Side-chain swaps in a nanobody designed against a Nocardioides DUF1905 protein

The target was a DUF1905 domain-containing protein from Nocardioides.

Target sequence: MESAAAGGEPDGGGTWEFEAEPWPYETGSWVFVTLPEDVDEEVRLLSGPRRGFGSVRVEVSCGSSTWSTSVFPSADGFVLPLKAAVRRAELLEVGSPARFTLRLL

Starting nanobody, numbered sequentially along the chain: QVQLVESGGGLVQAGGSLRLSCAASGSSIAHFMNGWYRQAPGKERELVAAIHPWGPSNYYADSVKGRFTISRDNAKNTVYLQMNSLKPEDTAVYYCAASVQESNYMYWGQGTQVTVSS

Predicted structure:
């Protein structure tokens, strides 16, 4: 197989930095960010194999936290769930924009 | 552990409607991601619609937005796909799928044929 990374750095897709505002699902047990439109489009174009229900594996950094997870397609674009532990560690609050780095895995 | 059985497929005229049902047994689907895939002859299986237990809004493929609606009745342990304004290109075998949240393992039904004649 020609290199899965056909160019120089094997990126499996790209890396993006963006600002997004966390929002709650109904009960507040789950909190999400929606990828900005430009990042969403590039993730759709550059993502590797889709997993169940169209999901894409990613590594996310916010502040001092880095974790692996999946983003899921929705009517409004890909959404990224934020674990409670990460929200506590990084003081992420609903309605307060935060900066994320997302890398395709 | 989860068994999925689809029903409701058949032959329908273009512009018509069908409602697919996916009855689950073995475990409650209330906490599963659920969805419908379809596969037309000679094509890859594609995700048509998905519904998640945690939200957010349901997902629909661009080709079916505004025409198809996925829903779930947890009391009946059943997932539905309402298909309106059907087109010949909707002809495919439709598969119900379910997965535990964040799992890569998928449960599949046997499929139900939908044929849309012009």
């Amino acid at each position: 197989m020609e290199s899965a990374a056909a160019g120089g750095e094997p990126d499996g897709g790209g890396t993006w930095e963006f600002e997004a505002e966390p929002w709650p699902y109904e009960t507040g047990s789950w909190v999400f960010v929606t990828l900005p439109e430009d990042v969403d489009e590039e993730v759709r174009l550059l993502s590797g194999p889709r997993r169940g229900f169209g999901s894409v594996r990613v590594e996310v950094s916010c502040g001092s936290s880095t974790w692996s997870t999946s983003v899921f397609p929705s009517a409004d674009g890909f959404v990224l769930p934020l674990k409670a532990a990460v929200r506590r560690a990084e003081l992420l609050e609903v309605g307060s924009p935060a900066r994320f780095t997302l890398r395709l895995l | 552990q989860v068994q999925l059985v689809e029903s409701g497929g058949g032959l329908v005229q273009a512009g018509g409607s069908l409602r697919l049902s996916c009855a689950a047994s073995g475990s409650s689907i209330a906490h599963f991601m659920n969805g419908w895939y379809r596969q037309a002859p000679g094509k890859e299986r594609e995700l048509v619609a998905a519904i998640h237990p945690w939200g957010p809004s349901n997902y629909y493929a661009d080709s079916v937005k505004g025409r198809f609606t996925i829903s779930r009745d947890n009391a009946k342990n059943t997932v539905y796909l309402q298909m309106n304004s059907l087109k010949p290109e909707d002809t495919a075998v439709y598969y119900c799928a379910a997965s535990v949240q964040e799992s890569n393992y998928m449960y599949w039904g046997q499929g139900t044929q939908v044929t849309v004649s012009s």

The structures were modeled rather than measured, so every effect on binding is a prediction.

The M33A mutant was expected to be a weaker binder than the starting design. In CDR1, M33 had rested against the target's F53 and F72, whereas the alanine version could not be placed reliably on the target. A methyl group was probably too short to fill the space beside these rings.

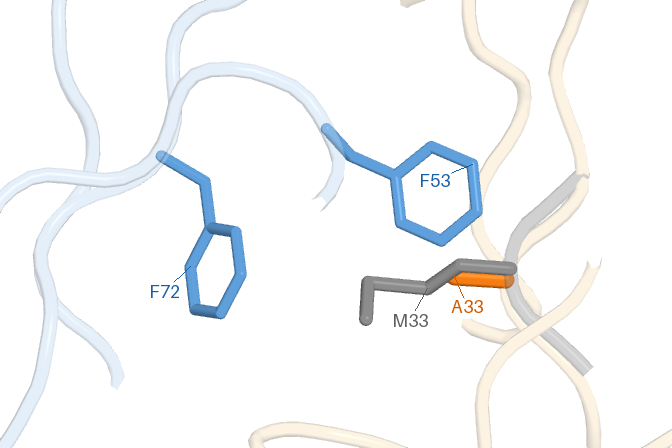
M33A near target F53 and F72, with the old side chain in gray, the new one in orange and target residues in blue. The close-ups each come from a single predicted structure, whose polar contacts are dashed; the discussion ignores those that don't recur across predictions.

With Y59M, computed binding went down. The CDR2 tyrosine had lain against target P73 and S74, and its replacement left the binding pose uncertain. A flat ring may have supported this arrangement better than a flexible chain. The starting design remained the current lead.

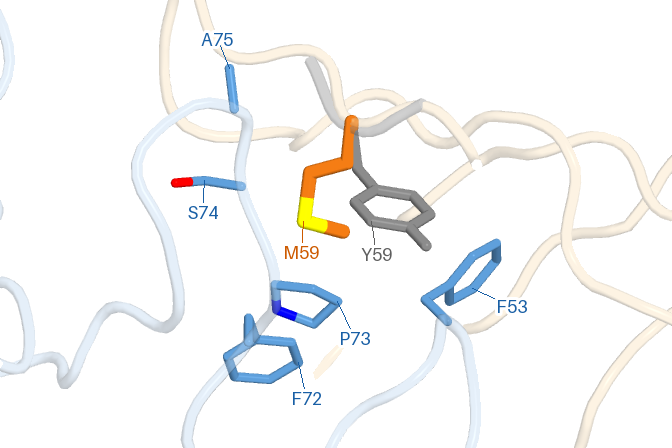
Y59M, laid onto the earlier design's pose, with target F72, P73 and S74.

Q101L raised computed binding and became the current lead. The CDR3 glutamine had touched only target W30, while leucine also reached F72 and P81, suggesting that this greasy patch preferred a nonpolar side chain. Binder P53 and W54 gained contacts around target Y25 and W30, although binder P56 left W23 and V79, and binder N104 lost its hydrogen bond to R51.

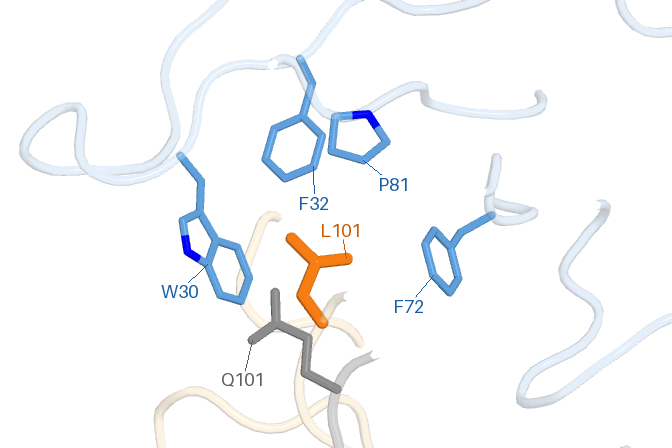
Q101L with target W30, F72 and P81.

W54N/S99Y/N104D was expected to be a stronger binder, and all three swaps were carried forward. The pose shifted. In CDR2, N54 gave up tryptophan's broad hydrophobic contact but settled against target G28 and W30, hydrogen-bonding to the W30 backbone. In CDR3, Y99 reached target W30, F53 and F72, where serine had met only F53, and D104 formed a salt bridge with target R57. Each change was chemically plausible, but their shares of the gain could not be separated.

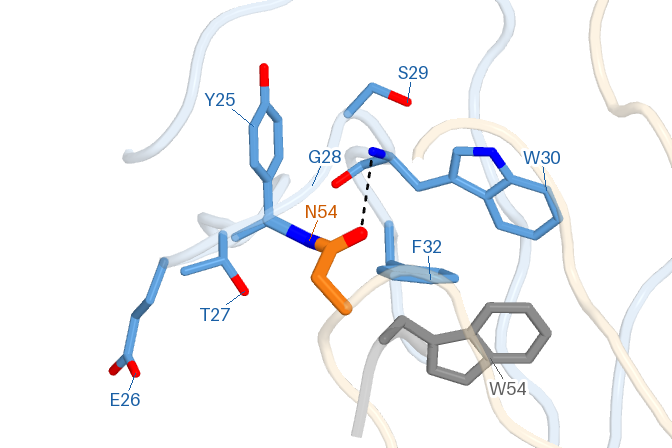
W54N with the target stretch from Y25 to W30, and F32.

Computed binding fell for P56E/Y99G/D104N. Binder P56 had leaned on target W23, F32 and V79, whereas glutamate brought a negative charge close to target E26. G99 lost the tyrosine's aromatic contacts, and N104 traded the R57 salt bridge for a hydrogen bond to target R51. Any of these could have contributed.

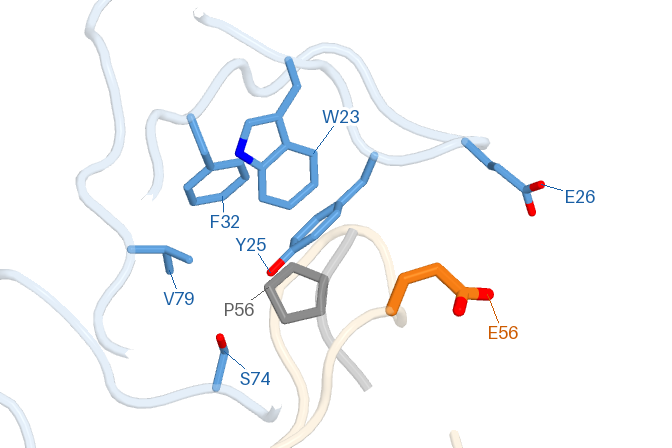
P56E with target W23, E26, F32 and V79.

H31E left computed binding essentially unchanged and was not kept. Both residues at this CDR1 position hydrogen-bonded to target W30 through their own backbone, which probably explained the tolerance.

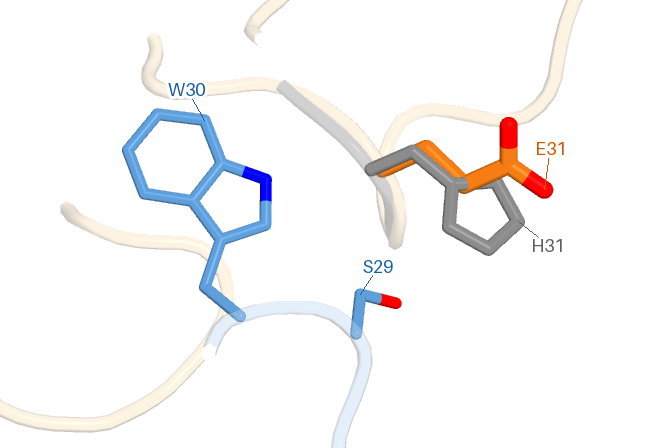
H31E with target S29 and W30.

The H31I/H52F/P53S mutant was expected to bind more weakly. In CDR2, F52 sat more closely against target F32, F72 and V79 than histidine had, and S53 replaced proline's nonpolar contact with target W30 by a hydrogen bond. However, binder I31 and N54 no longer hydrogen-bonded to W30. The added aromatic contact apparently did not make up for these losses.

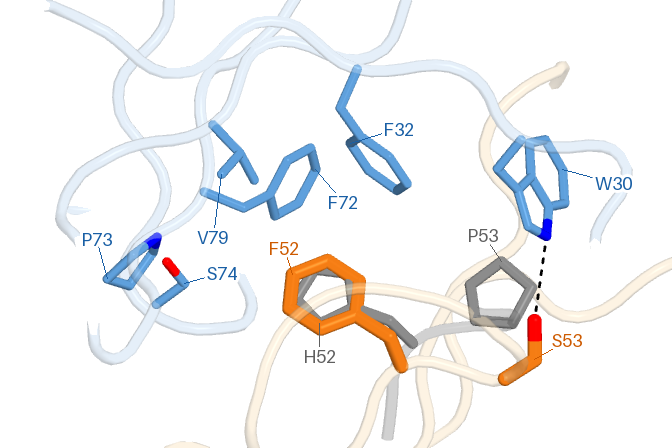
H52F and P53S with target W30, F32, F72 and V79.

N34S sent computed binding sharply up and became the current lead. Asparagine and serine at this CDR1 position both only grazed target F53, so the contacts did not explain the gain. The smaller side chain may have helped the nanobody's own loop to settle.

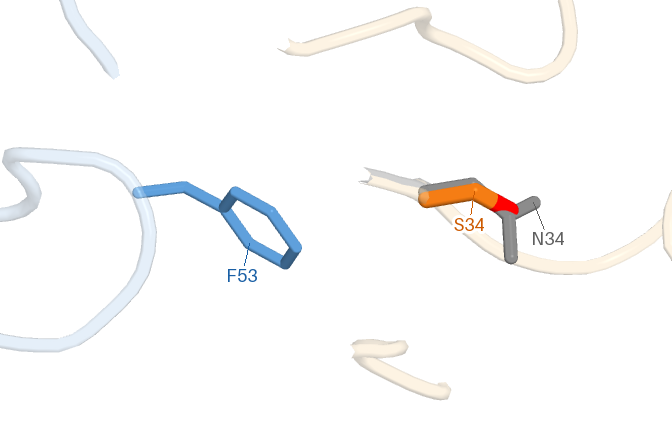
N34S with target F53.

M33Q/G55A/M106T was expected to be a much weaker binder. Q33 still met target W30, F53 and F72, but put a polar amide among their rings. A55 in CDR2 remained peripheral, and the shorter T106 in CDR3 largely lost methionine's hold on target G52 and F53. Framework Y37 also lost its packing against F53. Poorer nonpolar cover of that ring was a possible cause, though no swap was isolated.

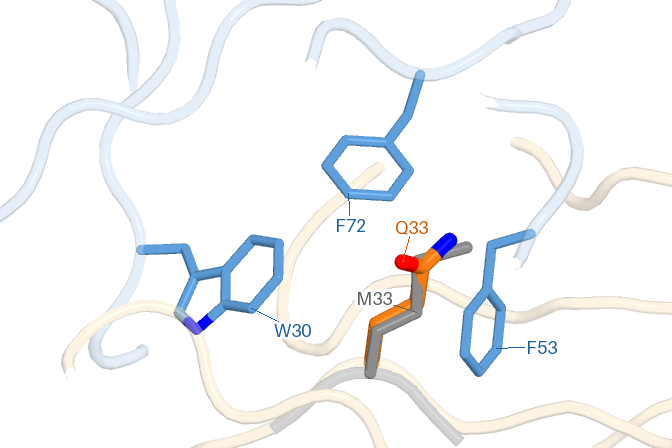
M33Q with target W30, F53 and F72.

For P53G, computed binding dropped steeply. The binder's proline had pressed against target W30, while glycine merely brushed Y25. The pose moved, and binder H31 lost its hydrogen bonds to target S29 and W30, a loss that a new salt bridge from binder R72 to target E26 did not appear to offset. Proline probably supplied both a contact surface and rigidity in CDR2.

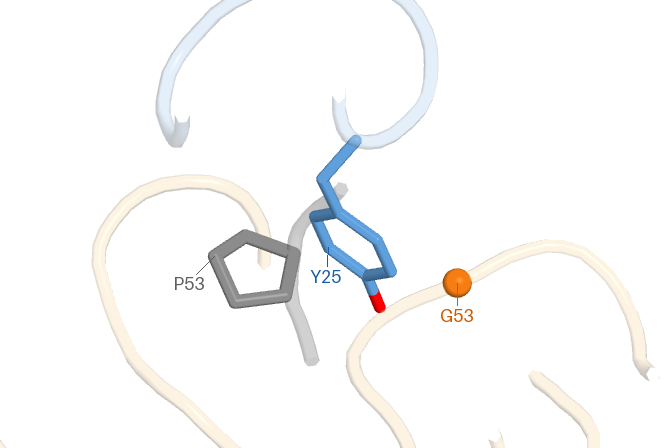
P53G with target Y25, the old binder laid onto the new pose.

G35Y/P53L/G55Y also lowered computed binding greatly. The binder's glycines had made only glancing contacts, and the new Y35 and Y55 reached target F72 and W23, respectively. Yet L53 lost proline's contact with target W30, the pose shifted, and binder A30 and H31 lost their hydrogen bonds to target S29 and W30. This resembled P53G, although the added bulk may also have contributed.

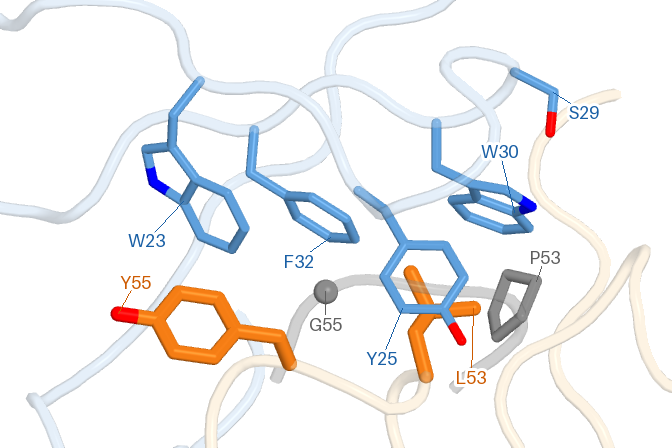
G55Y and P53L with target W23, Y25, S29, W30 and F32.

A far weaker binder was expected from S34W/G55I/E102D. Binder W34 hardly engaged target F53 despite its size, and I55 gained contact with target F32 as binder P56 lost it. In CDR3, E102 had lain along target K83 and hydrogen-bonded to the A84 backbone, but D102 scarcely reached either. This mutant alone could not apportion the loss.

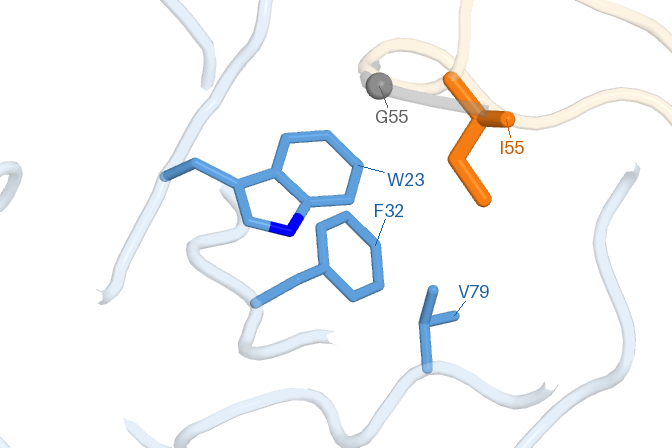
G55I with target W23, F32 and V79.

Computed binding went far down with H31I/M33A/S34T. Binder I31 kept the backbone hydrogen bond to target W30 but lost histidine's bond to S29. A33 no longer reached target F72, and T34, like serine, only skimmed target F53. The result agreed with that of M33A alone, without clearing the other swaps.

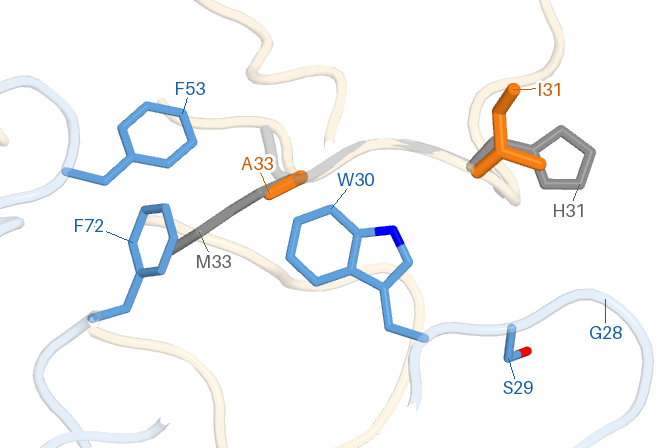
M33A and H31I with target S29, W30, F53 and F72.

H31F/M33V/L101I was likewise expected to be much weaker. In a shifted pose, binder F31 had no stable target contact and V33 lost target W30. I101 kept W30 but moved from target P81 and K83 to T69 and F72, adding a backbone hydrogen bond to R57. Loosening of CDR1 from the target's S29 and W30 may have outweighed the new contacts.

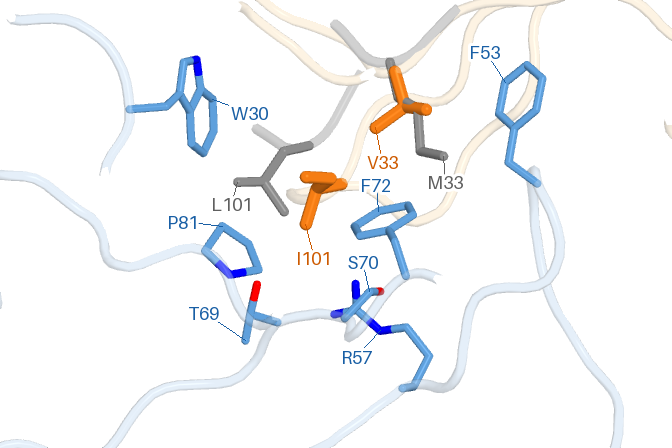
L101I and M33V with target W30, F53, R57, F72 and P81, the old binder laid onto the new pose.

N54D caused a large fall in computed binding. The binder's asparagine had touched target G28 and W30 and hydrogen-bonded to the backbone of S29 and W30, while aspartate retained only the G28 contact. The two are similar in shape, so the likely problem was chemical: a carboxylate cannot donate hydrogen bonds to backbone carbonyls, and its charge is costly to bury.

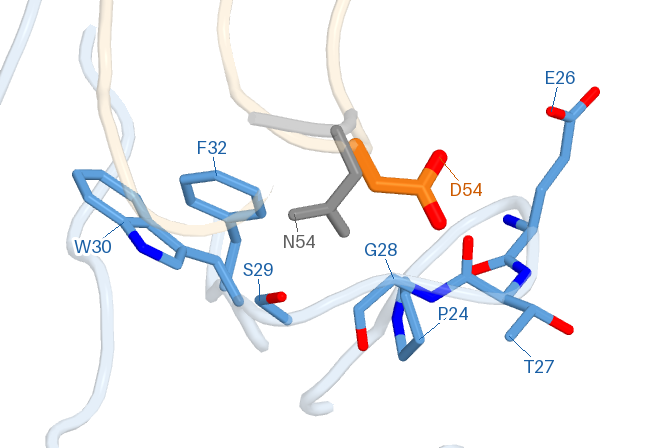
N54D with target E26, G28, S29 and W30.

Swapping the binder's CDR1 phenylalanine, F32L, made no appreciable difference to computed binding, and the current lead stood. Either side chain sat at the fringe of target W30. New contacts from binder D104 to target T69 and S70 brought no evident benefit.

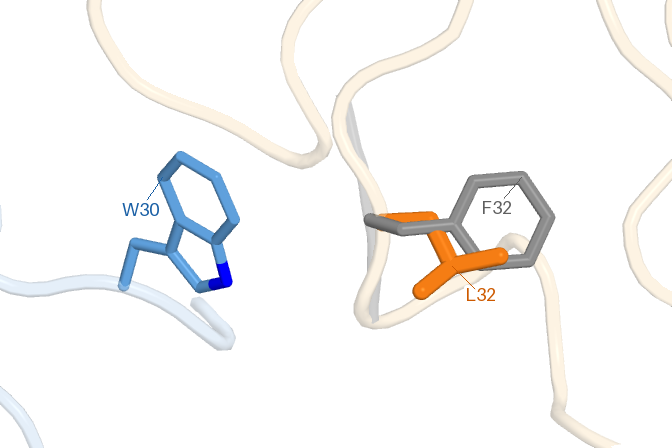
Binder F32L with target W30.

E102D on its own was expected to be a far weaker binder. With the same charge but one methylene fewer, aspartate lost glutamate's close contact with target K83 and its hydrogen bond to the A84 backbone. Reach therefore seemed to matter, and this swap could have been enough to explain the S34W/G55I/E102D result.

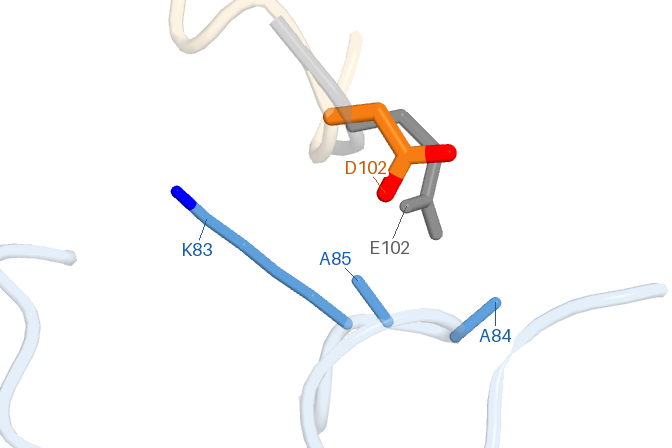
E102D with target K83, A84 and A85.

With N54G, computed binding declined. Glycine made a backbone-to-backbone hydrogen bond with target Y25 but gave up asparagine's bonds to S29 and W30, and binder H31 lost its bond to S29. The penalty was milder than for aspartate, consistent with a missing amide costing less than a misplaced charge.

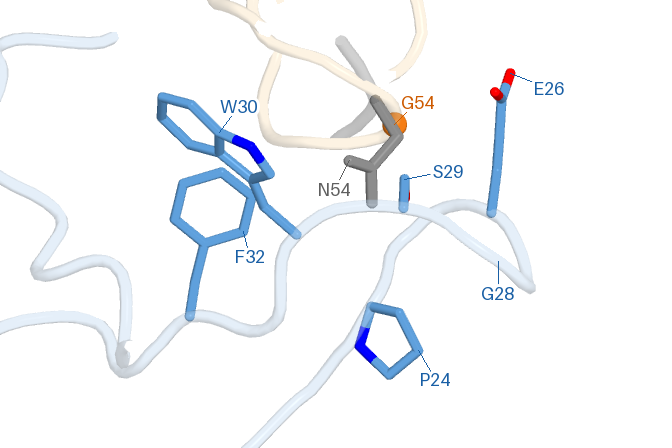
N54G with target G28, S29 and W30.

The best design overall carried N34S/W54N/S99Y/Q101L/N104D. It was expected to be a much stronger binder than the starting nanobody, and its interface was modeled with confidence.

Final sequence: QVQLVESGGGLVQAGGSLRLSCAASGSSIAHFMSGWYRQAPGKERELVAAIHPNGPSNYYADSVKGRFTISRDNAKNTVYLQMNSLKPEDTAVYYCAAYVLESDYMYWGQGTQVTVSS

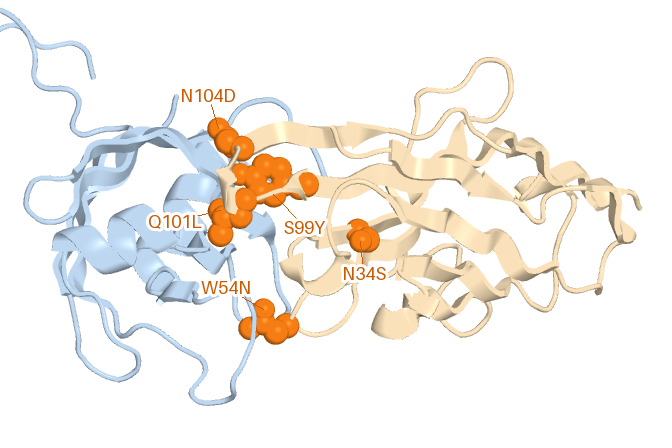
The whole final complex, with the target in pale blue, the binder in pale orange and side chains that differ from the start as orange spheres.

The predictions favored nonpolar cover for the target's W30, F53 and F72. Binder M33 and Y99 spanned these rings, P53 and L101 flanked W30, and Y37, L47, A50, A97 and M106 surrounded target F53. Long or aromatic hydrophobic side chains suited positions 33, 99 and 101, although the tyrosine was never tested alone. Around this core, the models favored a neutral amide at binder 54 for the target's S29 and W30 backbone, supported by binder A30 and H31, and a full-length glutamate at 102 for target K83 and A84. An acidic residue at 104 paired with target R57, and serine was strongly preferred to asparagine at 34 for reasons the contacts did not reveal.

The predictions argued against shortening binder M33 or E102, replacing P53, putting aspartate or glycine at 54, and using methionine at 59, the last tested only in the starting design. Larger residues at binder 55 and an acid at 56, near target E26, also looked unfavorable, but appeared only alongside other swaps. Added contacts generally did not help when the hydrogen bonds to target S29 and W30 were lost.